Client: The target is a bacterial acylphosphatase, with this sequence: MDLERRQVFYSGRVQGVGFRYTTRKIANNYAVTGFVQNLPDGRVELNVEGTTEELQAFLQAIDERLANCIRSTAVDRRPPTGEFHTFRIRH

The starting minibinder is: SPEEEVSRRKVALIAHNLAEAFPSPESRRRLAELAERLARLSPEERERRFPALAREIFPPESAEVLVEANENEPKLMASSVARAVALQ

Backbone model:
Amino acid sequence: MDLERRQVFYSGRVQGVGFRYTTRKIANNYAVTGFVQNLPDGRVELNVEGTTEELQAFLQAIDERLANCIRSTAVDRRPPTGEFHTFRIRH
Amino acid sequence: SPEEEVSRRKVALIAHNLAEAFPSPESRRRLAELAERLARLSPEERERRFPALAREIFPPESAEVLVEANENEPKLMASSVARAVALQ
């Protein structure tokens, strides 16, 4: 199984609007692991692992559902760590 | 069905990650013991008993990995553990 990792930063009106909760619920429909958390600078950080196809579909679902909140998105490819066993909100 | 396909992909992913998290001979034996104990239970009892069995069989930090996965996917864990053992 070939896993990939994406580190994604969301900017906009993304904190205090249920962004992390909505992302967690979306993740239920995809084979992904990782976490989503608020950053002190007002952004939301997502770290997610899965196959290329799962990641592409998951990230697209987030963009579609949360388009009204997101002003910009920065995506970076990272080596998978295998450290995640669930998808969760990190506090 | 689409829902069954998502579940199969999740089991494959969870199993892969469990096999990676428990690579040592000792942790492999513990995972095999968990799989065996779950196989002796009904599906309903597998979900109910999983956290206690994980904590009985594994050291605390390792048990929490399994318990957290179970909280996320309680219906898939028995299949995922069995598949992880088969991968090893």
């Amino acid at each position: 199984m070939d896993l990939e990792r994406r580190q994604v930063f969301y900017s906009g009106r993304v904190q205090g609007v249920g962004f992390r909760y909505t992302t967690r619920k979306i993740a239920n429909n995809y084979a992904v692991t990782g976490f989503v958390q608020n950053l002190p600078d007002g952004r939301v950080e997502l770290n997610v692992e899965g196959t290329t196809e799962e990641l592409q579909a998951f990230l697209q679902a987030i963009d579609e559902r949360l388009a009204n909140c997101i002003r910009s998105t920065a995506v970076d490819r990272r080596p998978p760590t295998g450290e995640f066993h669930t998808f969760r909100i990190r506090h | 069905s689409p829902e069954e396909e998502v579940s199969r992909r999740k089991v494959a992913l969870i199993a892969h990650n469990l096999a990676e998290a428990f690579p040592s001979p000792e942790s492999r034996r513990r995972l095999a013991e968990l799989a065996e104990r779950l196989a002796r239970l009904s599906p309903e009892e597998r979900e109910r008993r999983f956290p206690a069995l994980a904590r009985e069989i594994f050291p605390p930090e390792s048990a929490e990995v399994l318990v957290e996965a179970n909280e996320n996917e309680p219906k898939l864990m028995a299949s995922s553990v069995a598949r992880a053992v088969a991968l090893q």

Consultant: All structures and outcomes here come from computation, not from experiment.

Client: What happens with K10E in the binder's first helix, together with N72F in its fourth?

Consultant: This mutant ranks far worse. Originally, K10 hydrogen-bonds to the backbone of target N28 and lies against A31, while N72 hydrogen-bonds to target R24 and touches T86. The mutant cannot be placed reliably on the target, so neither swap can be singled out. The starting design remains the template, meaning the best design so far.

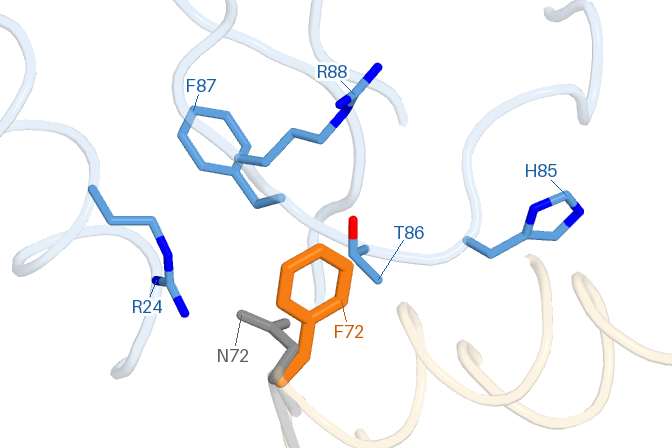
N72F is laid onto the template's pose near target R24 and T86, with the old side chain gray, the new one orange and target residues blue. Only one of the repeated predictions is pictured each time, with dashes for its possible hydrogen bonds; the text follows the consensus of the predictions, so the two can differ.

Client: How about L13F in helix 1 with A69K in helix 4?

Consultant: Predicted binding is reduced. L13 nestles against target L3, A31 and V32, and phenylalanine keeps these while reaching T33 and G50. K69 leans on target H85, which alanine only grazes. The added contacts don't explain the decline, and both swaps are dropped.

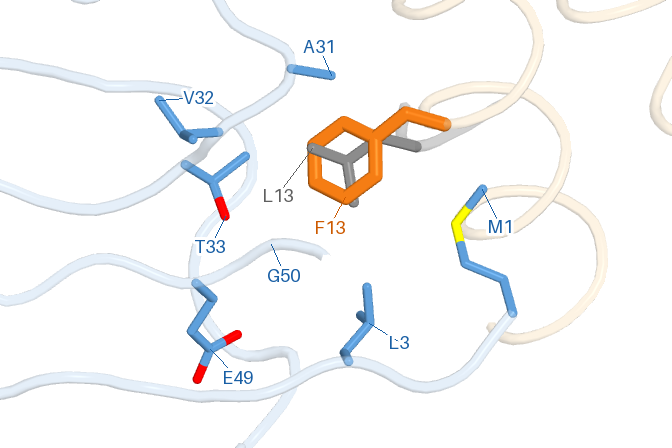
L13F is shown with target L3, A31, V32, T33 and G50.

Client: And V6I, early in helix 1?

Consultant: The ranking is essentially unchanged. Isoleucine rests against target N29 just as valine does, with no new partner, so the template keeps valine.

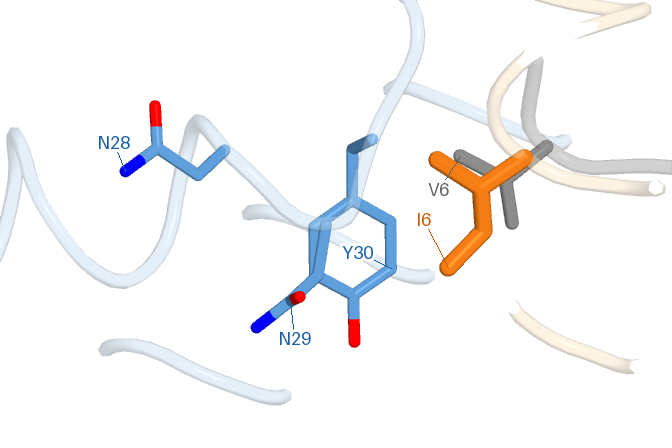
V6I is shown with target N28, N29 and Y30.

Client: What does A12E do in the same helix?

Consultant: It ranks worse and is discarded. Both alanine and glutamate merely brush target M1, so the contacts offer no clear reason.

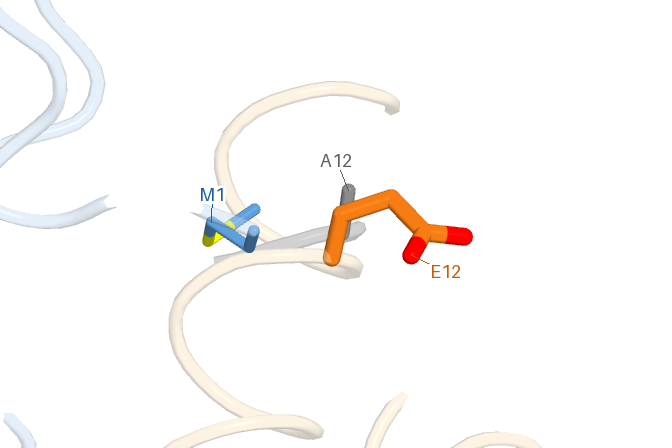
A12E is shown with target M1.

Client: What about V6L?

Consultant: Predicted binding is improved, and this becomes the template. Leucine keeps the contact with target N29 and adds Y30. It branches farther from the backbone than valine or isoleucine, which probably gives it the right shape to reach that neighbor.

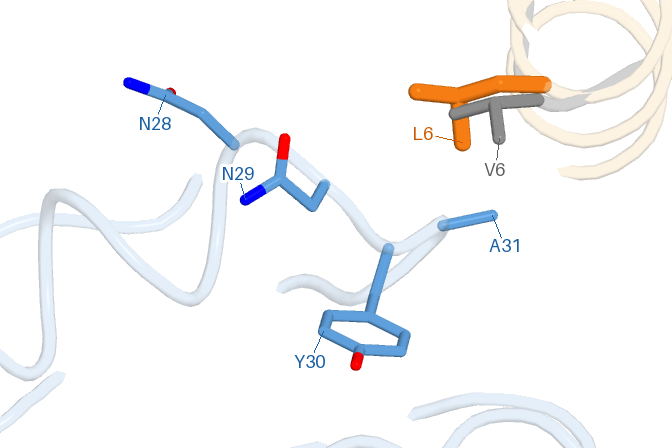
V6L is shown with target N29 and Y30.

Client: How does H16W fare, farther along helix 1?

Consultant: Worse than the template, so histidine stays. Either side chain sits against target M1 and L3. The larger ring finds no new partner and may be too bulky, though the contacts don't establish that.

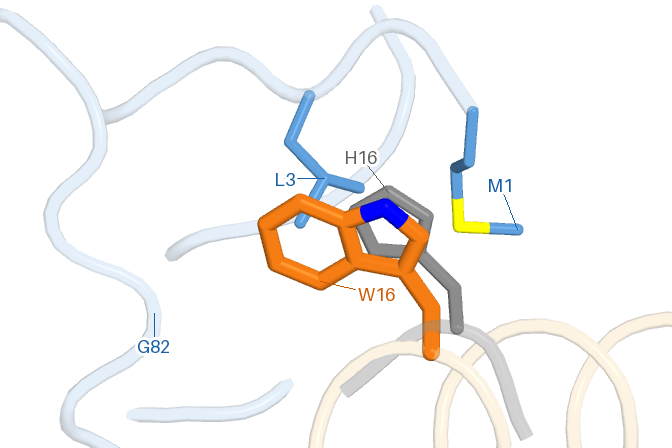
H16W is shown with target M1, L3 and G82.

Client: Suppose we combine E20K in helix 1 with E64R in helix 4?

Consultant: The pair ranks better, and both swaps enter the template. Neither glutamate has a lasting contact with the target. K20 now hydrogen-bonds to the backbone of target T81, as suits a lysine amine facing a carbonyl, while R64 finds no regular partner. That bond may help, but so may the shift toward positive charge, and the swaps aren't tested separately.

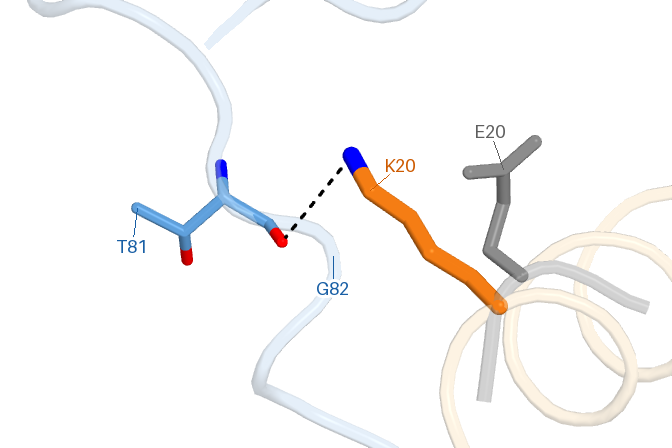
E20K is shown with target T81 and G82.

Client: What comes of L6W with K20Y?

Consultant: Predicted binding is sharply reduced, and both are rejected. The template has L6 against target N29 and Y30, and K20 bonded to the T81 backbone. With large aromatics at both positions, no dependable binding arrangement emerges. Either could be responsible.

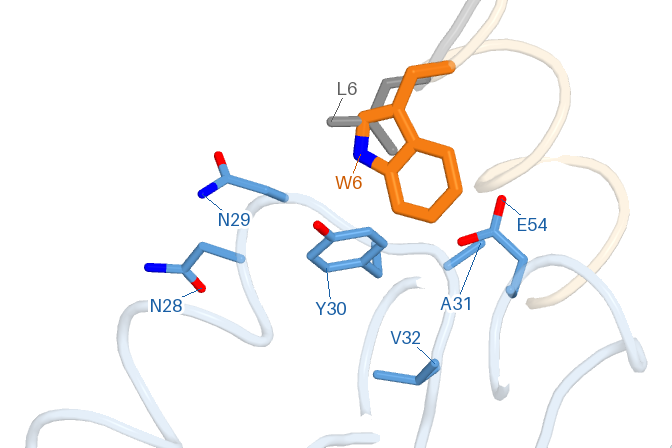
L6W is laid onto the template's pose near target N29, Y30 and A31.

Client: And I14Y, in the middle of helix 1?

Consultant: This mutant ranks better and takes over as the template. Isoleucine makes no consistent contact, whereas tyrosine reaches T33 on a target strand and H85 in a loop. Its long, flat ring plausibly covers unused surface. Elsewhere, binder N17 gains contact with target G82, binder N72 shifts its hydrogen bond from target R24 to T86, and binder R9 loses its close packing with target E54 but keeps their salt bridge.

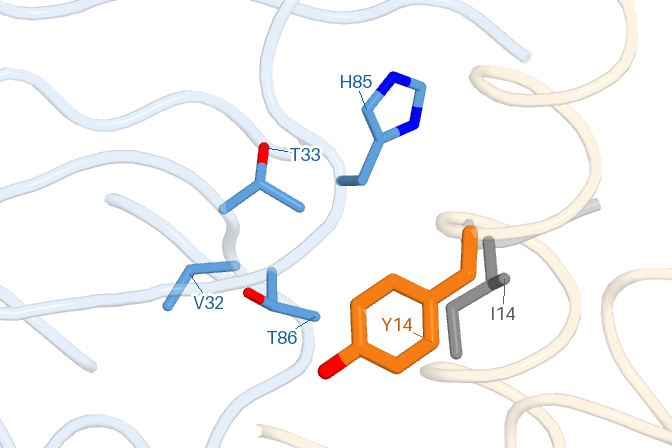
I14Y is shown with target T33, H85 and T86.

Client: What about E73L, in the binder loop after helix 4?

Consultant: It ranks far worse, so glutamate stays. E73 lies against target T86, while leucine leaves it and only skims H85. Binder A69 gains contact with H85, but binder V65 loses it. The salt bridge from binder E68 to target R88 also goes, as does the N72 bond to T86. This suggests that E73 helps position the adjoining helix.

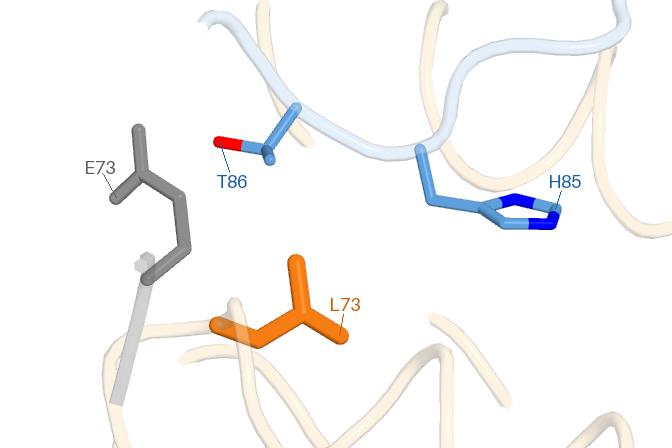
E73L is shown with target H85 and T86.

Client: How do N17L in helix 1 and E68R in helix 4 do together?

Consultant: Predicted binding is about the same. L17 still touches target G82 but cannot make asparagine's hydrogen bond to the F84 backbone. R68 replaces the salt bridge to target R88 with a like charge nearby. Binder L13 and Y14 lose target T33, and Y14 also loses H85, while binder R9 regains its packing with E54 and binder N72 its bond to R24. Those gains may offset the losses, but that is uncertain. Neither swap is kept.

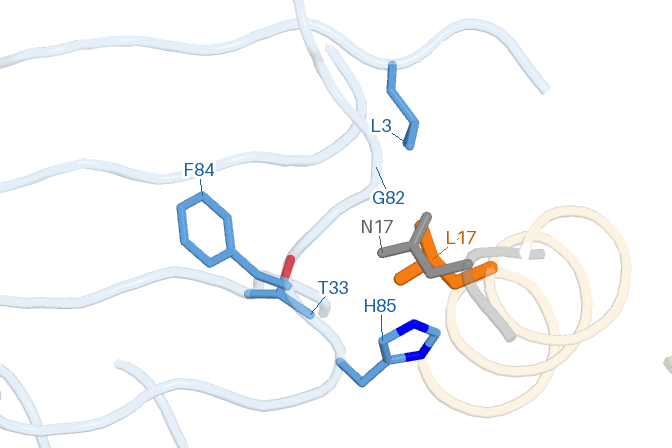
N17L is shown with target G82, F84 and H85.

Client: What does A12L give?

Consultant: No real change in rank, and alanine stays. Leucine also just grazes target M1, while binder Y14 loses target H85 and binder N72 loses its bond to T86. Since leucine is tolerated here, glutamate's earlier setback may reflect charge more than size.

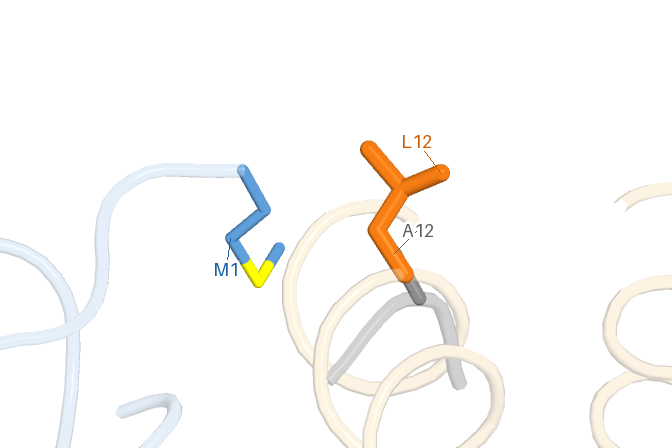
A12L is shown with target M1.

Client: And K10L by itself?

Consultant: Predicted binding is greatly reduced, so lysine is retained. Leucine preserves the contact with target A31 but cannot hydrogen-bond to the backbone of N28, in a target helix. That bond, or lysine's positive charge, appears important. This fits the poor result with K10E, although that mutant also carries N72F.

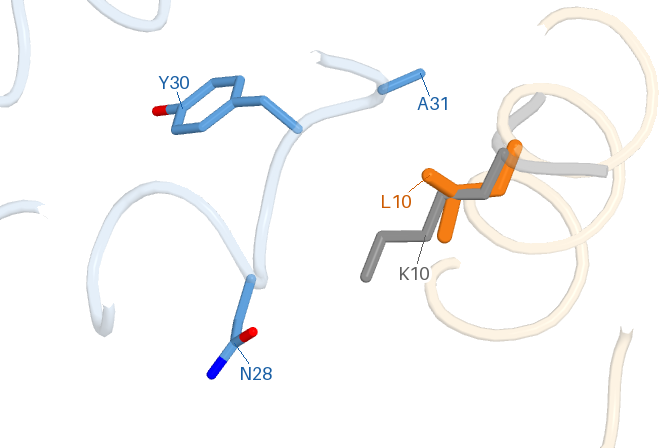
K10L is shown with target N28, Y30 and A31.

Client: What about the adjacent helix 1 swaps K20M and A21G?

Consultant: The mutant ranks about level with the template, which stays as it is. Methionine gives up the backbone bond to target T81 and hardly meets that residue. Glycine loses alanine's faint contact with target H85. The K20 bond therefore looks dispensable, so the earlier gain might owe more to removing glutamates or adding R64.

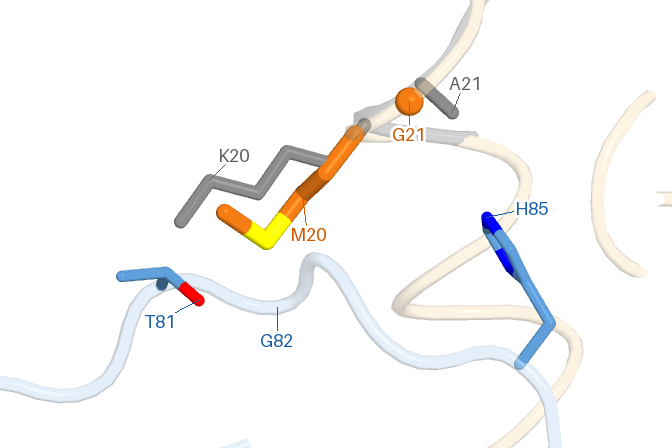
K20M and A21G are shown with target T81, G82 and H85.

Client: How does R9N in helix 1 turn out?

Consultant: It ranks worse and is set aside. Arginine forms a salt bridge with target E54, whereas the short, neutral asparagine only brushes A31. Losing the charge pair is the likely cause.

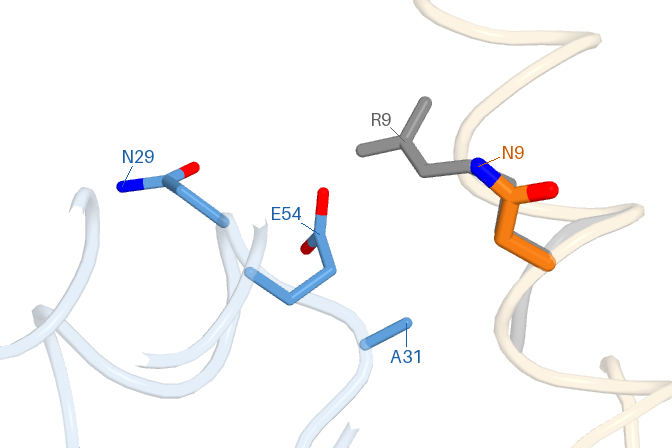
R9N is shown with target A31 and E54.

Client: And L13I with L18T, both in helix 1?

Consultant: Predicted binding is reduced. I13 keeps target L3, A31 and T33, but trades V32 for M1. T18 touches and hydrogen-bonds to target H85, which leucine only skims, and binder Y14 gains target T86. Isoleucine may fit less well, or threonine may weaken the helix, but the pair doesn't separate these possibilities. Neither is adopted.

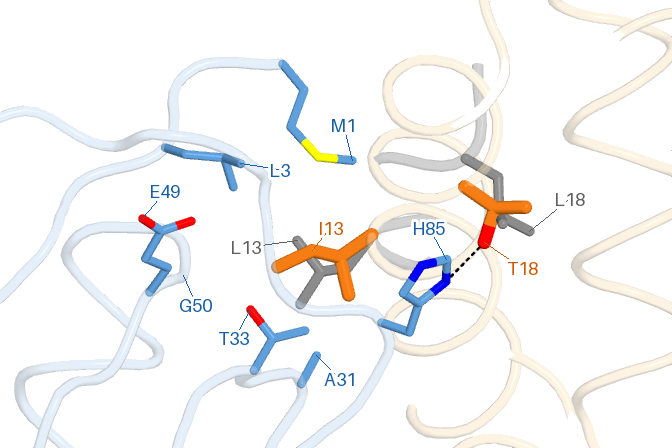
L13I and L18T are shown with target M1, L3, A31, T33 and H85.

Client: Which design is best overall?

Consultant: The template carrying V6L, I14Y, E20K and E64R. It ranks far better than the start, and its interface is predicted with confidence. Its sequence is: SPEEELSRRKVALYAHNLAKAFPSPESRRRLAELAERLARLSPEERERRFPALAREIFPPESARVLVEANENEPKLMASSVARAVALQ

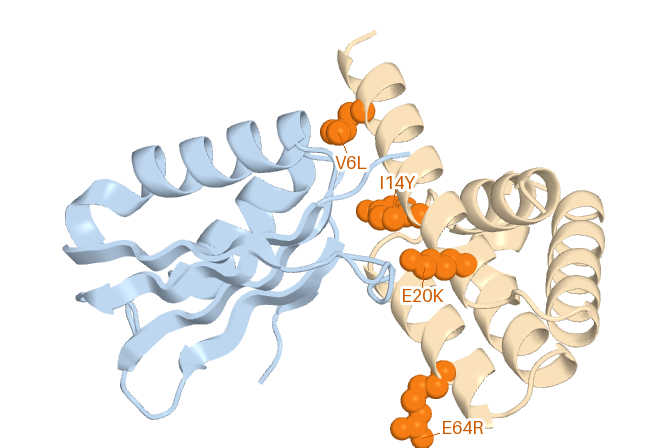
The final complex has the target in pale blue and the binder in pale orange, with side chains that differ from the start as orange spheres.

Client: So what does this target want from a binder?

Consultant: The predictions favor an interface carried mainly by helix 1. They favor leucine at 6 against target N29 and Y30, arginine at 9 paired with E54, lysine at 10 bonded to the N28 backbone, and tyrosine at 14 across T33 and H85. Histidine at 16 suits target M1 and L3. Leucine at 13 covers target L3 and A31 to T33, though its replacements appear only in paired swaps.

On the binder's other contact surface, the predictions favor keeping E73 against target T86, where it seems to support helix 4. The bonds from binder N17, K20 and E68 look more negotiable.

They argue against glutamate at 12, tryptophan at 16, leucine at 10 or 73, asparagine at 9, and large aromatics at 6 and 20 together. Extra contacts alone do not ensure better predicted binding.